Client: My target is an outer membrane lipoprotein-sorting protein from Betaproteobacteria.

Target sequence: MLNTLPSPPRRRFGARLAARLAGFASLAACAGALADELPLGEWIHEAEHILRGKTSAAVMSMKIKKASYEREYDLLVLTDDRSDSGKVLMRMLGPALWRGNATLKVGDRISFFDPRTSRITVMGSSMLGDNWMGSHFTNDDLMRETDLARHYRYELLASQPATDESGAAVTQYRIQLTPLPQAPVAWGKVVYRLNVAADRRVYPLKLEYFRRADDAQPARTLDYGDLRMLGERKVPARMTMTLTDQPGEFTRIEYRKLKFDSPFSADDFSERALR

Starting minibinder: MSEKEILKEILKIEKELLEGFSDELFDKLIEVSQKLNGELSAMLIQTHYSMKLAEDKKTRKKYIKEGIEKVKKFLK

This is the structural model for those sequences.
Amino acid sequence: MLNTLPSPPRRRFGARLAARLAGFASLAACAGALADELPLGEWIHEAEHILRGKTSAAVMSMKIKKASYEREYDLLVLTDDRSDSGKVLMRMLGPALWRGNATLKVGDRISFFDPRTSRITVMGSSMLGDNWMGSHFTNDDLMRETDLARHYRYELLASQPATDESGAAVTQYRIQLTPLPQAPVAWGKVVYRLNVAADRRVYPLKLEYFRRADDAQPARTLDYGDLRMLGERKVPARMTMTLTDQPGEFTRIEYRKLKFDSPFSADDFSERALR
Amino acid sequence: MSEKEILKEILKIEKELLEGFSDELFDKLIEVSQKLNGELSAMLIQTHYSMKLAEDKKTRKKYIKEGIEKVKKFLK
Repeated sequence: MLNTLPSPPRRRFGARLAARLAGFASLAACAGALADELPLGEWIHEAEHILRGKTSAAVMSMKIKKASYEREYDLLVLTDDRSDSGKVLMRMLGPALWRGNATLKVGDRISFFDPRTSRITVMGSSMLGDNWMGSHFTNDDLMRETDLARHYRYELLASQPATDESGAAVTQYRIQLTPLPQAPVAWGKVVYRLNVAADRRVYPLKLEYFRRADDAQPARTLDYGDLRMLGERKVPARMTMTLTDQPGEFTRIEYRKLKFDSPFSADDFSERALR
Repeated sequence: MSEKEILKEILKIEKELLEGFSDELFDKLIEVSQKLNGELSAMLIQTHYSMKLAEDKKTRKKYIKEGIEKVKKFLK
């Protein structure tokens, strides 16, 4: 499974826009500036990093349910986002047939390792549409894991007071992401739901992905749940991907253990580490 | 310290971990392992974090034994 919480560069959105509009103010422009002052890009960036931090090590399960089969994998996942070229190493821990298979991502380069043949395969563009590990995620999802903050503009659709799974009072926001011109993305629109807590921590809830901005329903949905303490942080420990045209099917990721702030080196994310 | 001496220290710590896991011993394991050259350290790190992140004692002992066997292979 991809670590689906990408590590995009920080975006400063609402506060800078409000300052610029105040210099050219009219009553209508001031009203628009107030709506744009919320730091939507920073919230999405924080939500996308909630399970990664600067570095992380995790053990997780990935359950895949399709019409004709079910499959469950156990994974070790190491991440290092301290540089602009985010790094991910995923190692299959089980079941026995798949044990030792691995995926390495460094920036835009993805390599797969098969321990039975000792073959390393570098992902080419023709492979982007393929399902990753037979799941409902694609290799493009792995390639583009950080692109939400980078390639979209943000618009607030709604906000409302709410209560999160732990019983804490939060404000829930629905944010529309629309591709920037010439963005290399497959989605015409993404609707992002997230909670902002009183202490200003940000928690992802749901992403709905639309092929075209005017589609009536999303092509796929990523749902977050199981809000609990892992690695001394409150995080949504479960992610479930569903496809609208394949009802009853899903891929579910569950974080079992998580440790932040591991002292990784660049060699820990090398092709030699795959073997 | 030579590479062989570092590997022997790692093996000693892994054997201690097999008798009783602690975060203090694990942190020492990581500290000593970082003294290896980067390629060799990278070959051990995944097993080390598998033992740290194991969900139960049986699974943890399995990974500790795997770490011990891997270091023994490097020493031969």

Consultant: Every structure and outcome here is a computed prediction, with no lab measurement behind it.

Client: Is a candidate with Q34T and I45M in the binder a predicted improvement or a regression?

Consultant: A large regression, with no reliable placement on the target. In the starting design, binder Q34 in helix 2 hydrogen-bonds to the backbone of target P263, while binder I45 in helix 3 rests against target F264 and D268. Threonine may be too short and methionine too flexible to replace them, but either could be responsible. The starting design remains the current lead.

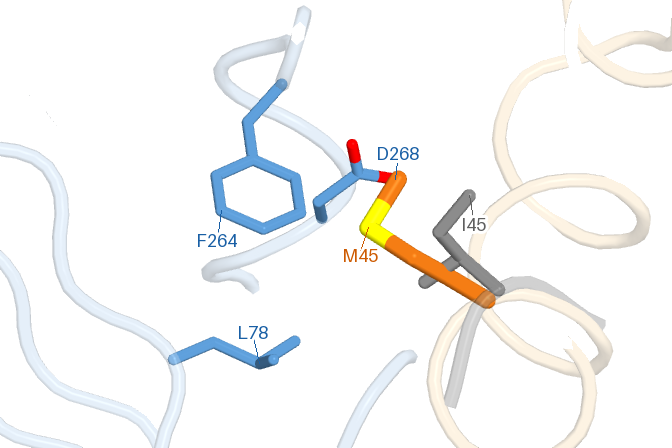
I45M overlaid on the earlier pose near target L78, F264 and D268, with the old side chain gray, the new one orange and target residues blue. Each close-up shows one of several predicted models, with close polar atoms joined by dashes; the text counts only contacts that most of the models share.

Client: Any predicted binding penalty from L53M, E55L and E66L?

Consultant: Yes, a large one. Binder M53 keeps the leucine's contacts with target A57, A58, V59 and K257 and adds L76 and L258. But the other changes remove salt bridges, from binder loop residue E55 to target R256 and from E66 in helix 4 to target R99. Binder Y49 also loses its hydrogen bond to target S262. Extra nonpolar contact apparently cannot replace those polar interactions.

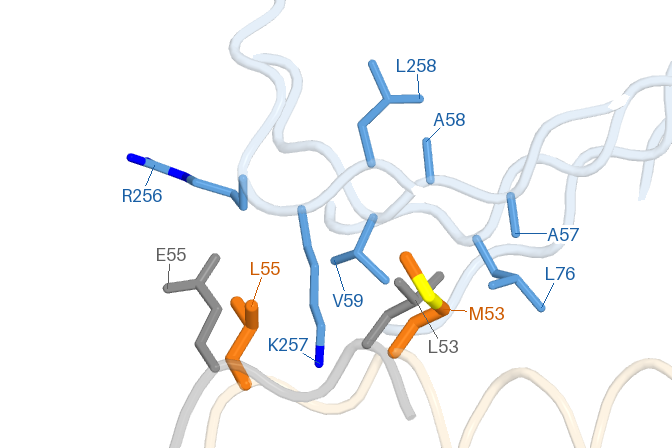
L53M and E55L with target A57, A58, V59, L76, R256, K257 and L258.

Client: Is the D23E, S41R candidate worth synthesizing if I want tighter binding?

Consultant: Likely so: it is predicted to bind better and becomes the current lead. Binder S41 in helix 3 only grazes target D268. The longer, positive arginine forms a salt bridge with it and hydrogen-bonds to target S265 and the P263 backbone. Binder G38 gains a backbone hydrogen bond to target D267, though binder E39 loses its salt bridge to target R272. Binder position 23 makes no lasting contact either way, so I infer that S41R matters more.

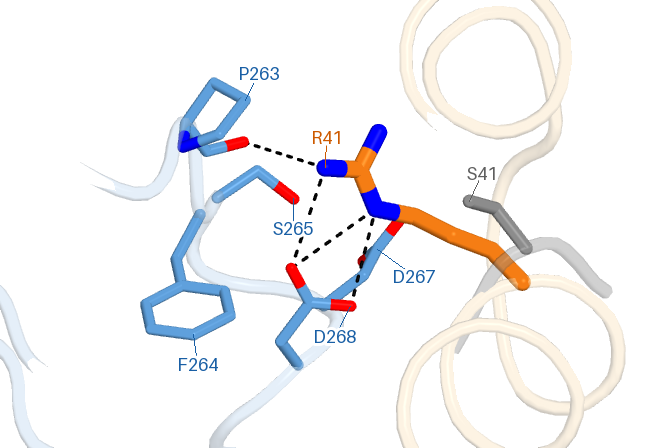
S41R with target P263, F264, S265, D267 and D268.

Client: Compare Y49V, E55M and E66R with the current lead. Which should bind more tightly?

Consultant: The current lead, by far; the candidate finds no dependable binding position. Binder Y49 in helix 3 lies against target A57 and F264 and hydrogen-bonds to S262, and valine has neither its reach nor its hydroxyl. Both glutamates that pair with target R256 and R99 also go, and binder R66 could repel R99. Any of these might contribute.

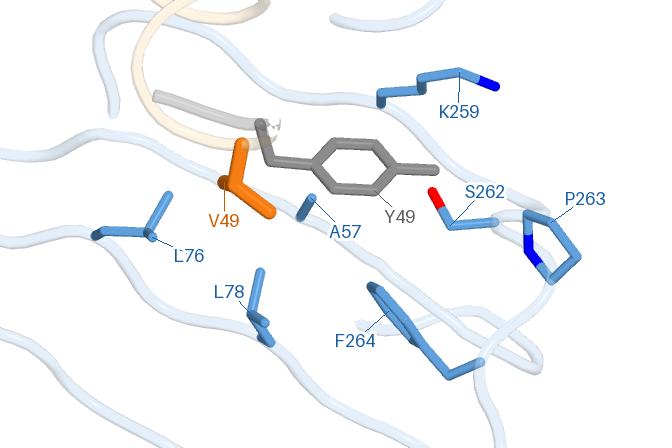
Y49V overlaid on the earlier pose near target A57, S262 and F264.

Client: Do Q34M, A54G and E55L together come out as an improvement or a regression?

Consultant: A large predicted regression. Binder M34 reaches target F264 as well as P263, and loop residue G54 gains a backbone hydrogen bond to target K257. However, binder L55 touches target V59 and R256 without the salt bridge, and binder I30 loses target P263. The missing charge pair is a recurring suspect, though it is not isolated.

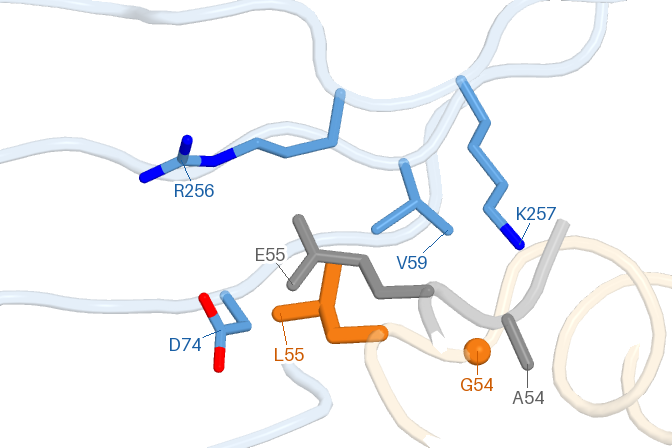
E55L and A54G with target V59, D74, R256 and K257.

Client: Is any penalty expected from Q34M with N37D?

Consultant: Yes, a plain predicted penalty. Binder M34 still meets target P263, but binder I30 again loses that contact. Binder loop residue N37 only brushes target D267, and aspartate puts a negative charge beside that acid. Repulsion is plausible, although the methionine may share the blame.

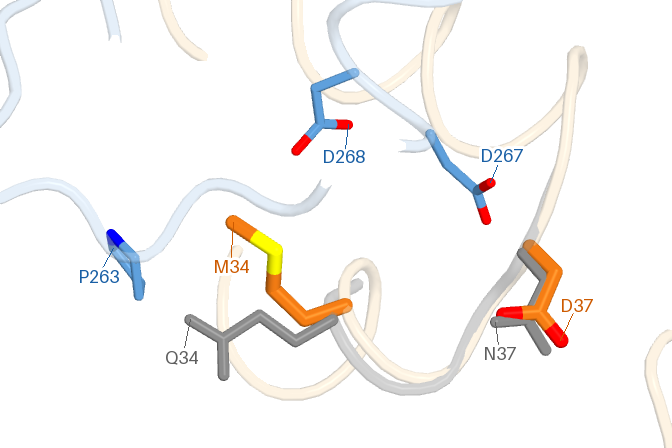
Q34M and N37D with target P263, D267 and D268.

Client: Would E39A, R41A and L53R be worth making?

Consultant: No, predicted binding is far worse, and the pose is uncertain. The alanines remove the side chain of binder E39 that leans on target R272, and the polar network of binder R41 around target D268. L53R puts a positive charge against nonpolar target A57, A58 and V59, next to K257. Each looks unfavorable, but their effects cannot be separated.

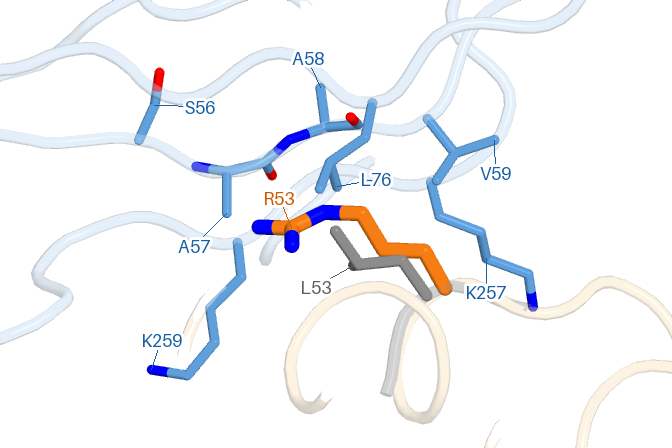
L53R overlaid on the earlier pose near target A57, A58, V59, K257 and K259.

Client: Which is predicted to bind more tightly, the current lead or a Q34E, Q46L candidate?

Consultant: The current lead, by a wide margin; the candidate has no trustworthy pose. Binder Q46 in helix 3 nestles against target L76 and L89 while hydrogen-bonding to R91 and the A273 backbone. Leucine could supply the nonpolar contact but not the bonds. Q34E also adds a charge beside target P263, so the cause is unresolved.

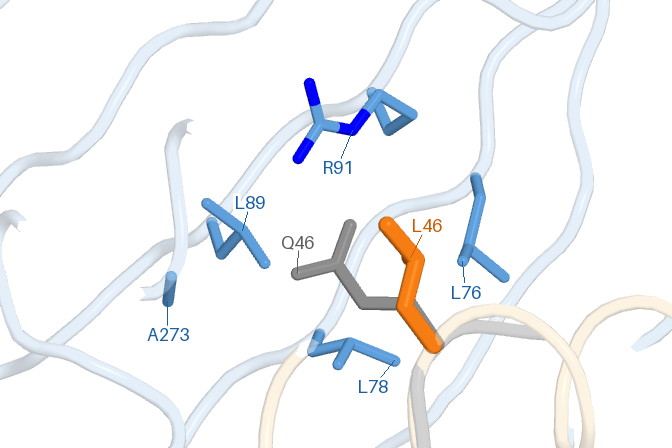
Q46L overlaid on the earlier pose near target L76, L78, L89, R91 and A273.

Client: Are G20D, N37K and K57E a predicted step forward or back?

Consultant: Neither; the candidate performs on par and is not kept. Binder positions 20, in a loop, and 57, in helix 4, have no persistent target contact before or after. Lysine at binder 37 might be expected to attract target D267, but it only skims it, as asparagine does.

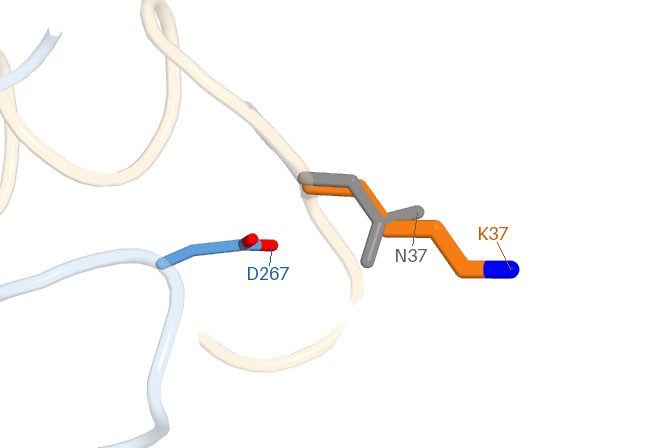
N37K with target D267.

Client: Do N37H, Q46H and E66K carry a binding penalty?

Consultant: A large predicted one, with no convincing arrangement of the complex. Binder N37 has little contact to lose. Histidine at binder 46 is stiffer than glutamine and may miss the bonds to target R91 and A273, while E66K replaces the salt bridge to target R99 with a like charge. Those two changes are the likelier causes.

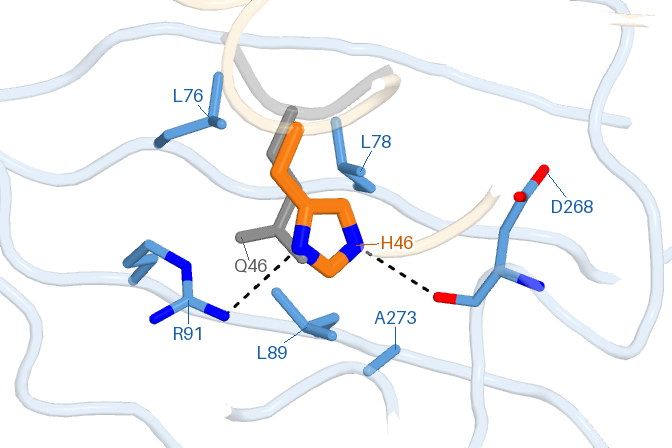
Q46H with target L76, L78, L89, R91, D268 and A273.

Client: For tighter binding, should I synthesize the candidate with F26E, I30V and N37Y?

Consultant: Probably not; predicted binding looks unchanged, so the current lead stays. In helix 2, binder position 26 has no steady contact with either side chain, and the shorter V30 loses the hold of I30 on target P263. Binder Y37 only grazes target D267, while binder E55 picks up target K257. The I30 contact thus seems dispensable here.

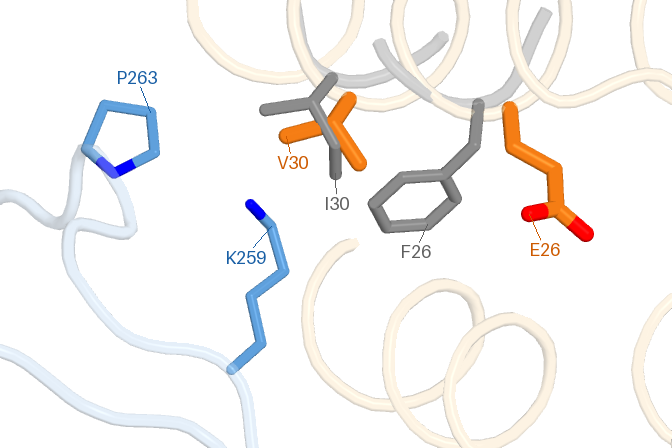
I30V and F26E with target K259 and P263.

Client: Set Q34F and A54Y against the current lead. Which has the tighter predicted binding?

Consultant: The current lead, by a lot. Binder F34 spreads across target S262, P263 and F264, and binder Y54 hydrogen-bonds to target D74, where alanine only brushes K257. Yet binder G38 loses its bond to target D267, and binder R41 no longer rests closely on target D268. The bulky rings may shift the binder's seating, despite the contacts they add.

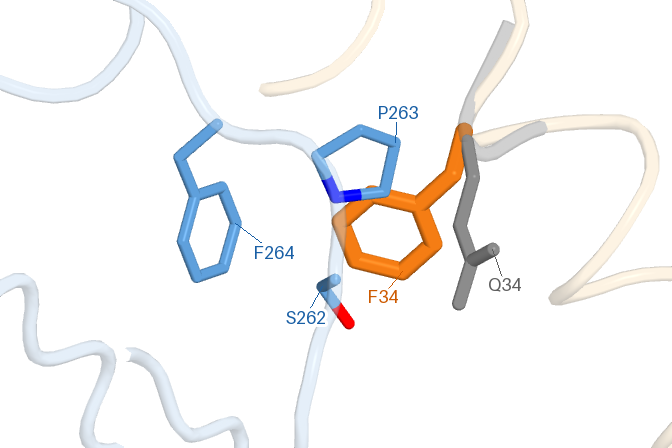
Q34F with target S262, P263 and F264, the old binder overlaid on the new pose.

Client: Is N37H with Y63F an improvement or a regression?

Consultant: Neither; it is predicted to match the current lead and is not carried forward. Binder Y63 in helix 4 lightly touches target L93 and R99, and phenylalanine settles against L93 with no evident benefit. Binder H37 stays marginal to target D267. Its tolerance here supports blaming Q46H or E66K earlier.

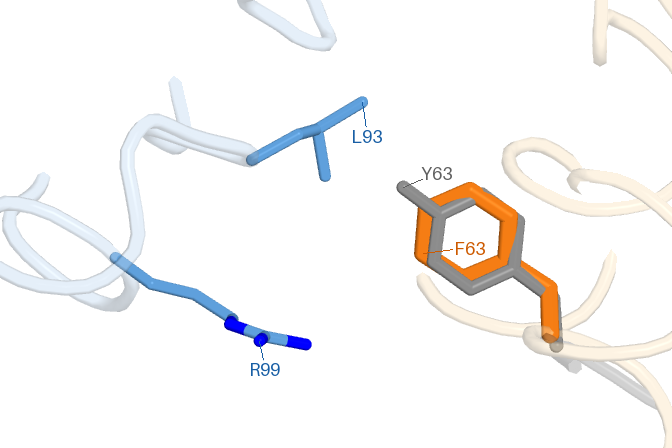
Y63F with target L93 and R99.

Client: Any modelled penalty from I45L, Q46M and E55F?

Consultant: Yes, a large one. Contacts broaden: binder L45 adds target L78 and D268, M46 adds target L274, and F55 adds target V59 and D74. But the hydrogen bonds of binder Q46 and Y49 disappear, as do the salt bridges to target R256 and R99. I infer again that nonpolar bulk is a poor substitute for matched polar groups.

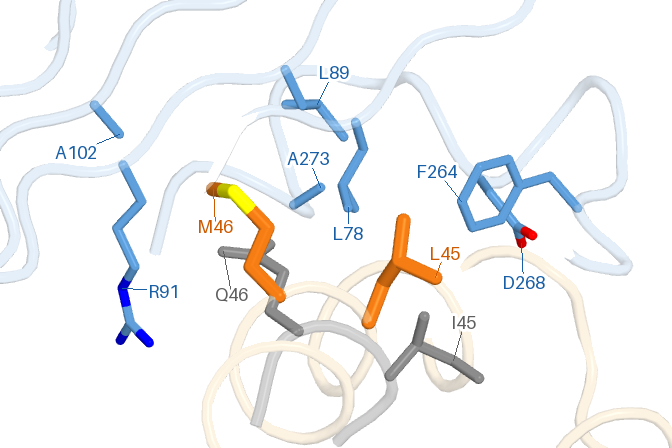
Q46M and I45L with target L78, L89, R91, F264, D268 and A273.

Client: Is the N37K, M43H, R60S candidate worth synthesizing?

Consultant: Likely yes. It is predicted to bind better and becomes the current lead. Binder M43 in helix 3 has no stable target contact, whereas histidine hydrogen-bonds to the backbone of target R272 and lies against A273 and R275. Binder A54 also gains a backbone bond to target K257. Binder K37 still only skims target D267, and binder position 60 makes no lasting contact, so M43H is the probable, though not isolated, contributor.

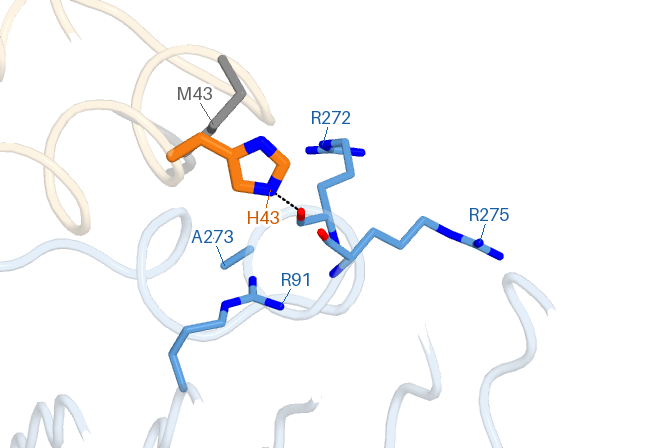
M43H with target R91, R272, A273 and R275.

Client: Which should bind more tightly, the current lead or a candidate adding S50A and F74Y?

Consultant: Neither; they are predicted to be equivalent, so these changes are dropped. Serine and alanine at binder 50 in helix 3 both sit just at the edge of target L76 and L93, and binder position 74 has no steady contact. Binder H43 loses its contact with target A273 at no apparent cost.

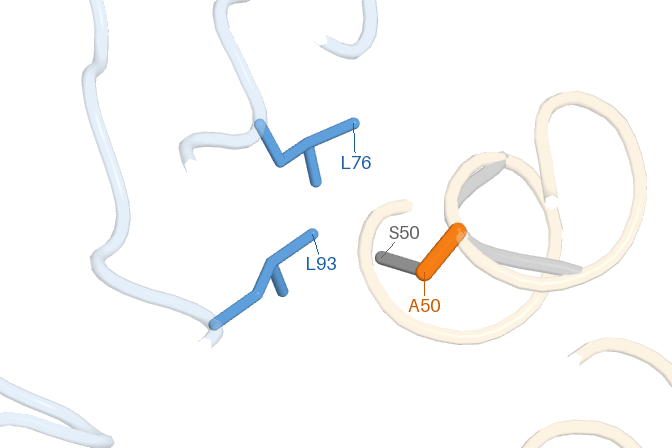
S50A with target L76 and L93.

Client: Which design comes out best overall?

Consultant: The current lead, carrying D23E, N37K, S41R, M43H and R60S. It has a confidently modelled interface and is predicted to bind better than the start.

Final sequence: MSEKEILKEILKIEKELLEGFSEELFDKLIEVSQKLKGELRAHLIQTHYSMKLAEDKKTSKKYIKEGIEKVKKFLK

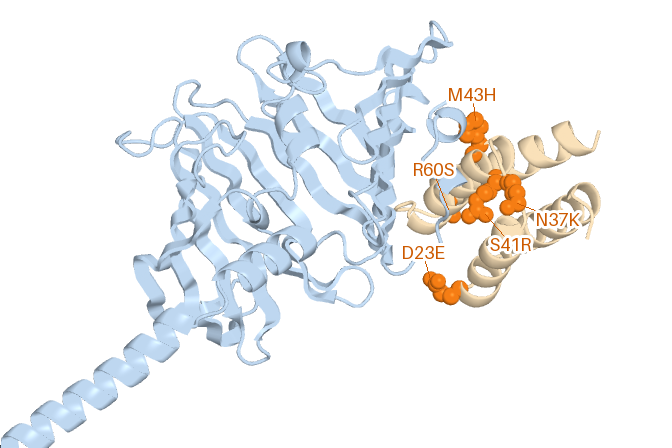
The final complex, with the target pale blue, the binder pale orange and side chains that differ from the start as orange spheres.

Client: What does this target want from a binder?

Consultant: The predictions favor a helix 3 that combines nonpolar fit with well-placed polar groups. On the binder, that means nonpolar I45 against target F264, nonpolar L53 against target A57 to V59, aromatic Y49 offering its hydroxyl to target S262, and the amide of Q46 bonding to target R91 and A273. They also favor long, positive R41 at target D268, hydrogen-bonding H43 at the target R272 backbone, and acidic E55 and E66 opposite target R256 and R99.

Binder position 37 accepts several side chains, though an acid beside target D267 looks unwise. The predictions argue against replacing binder Q34, crowding position 54, burying charge at 53, or trading hydrogen bonds and salt bridges for nonpolar contact. Because changes always come in groups, each of these preferences is an inference.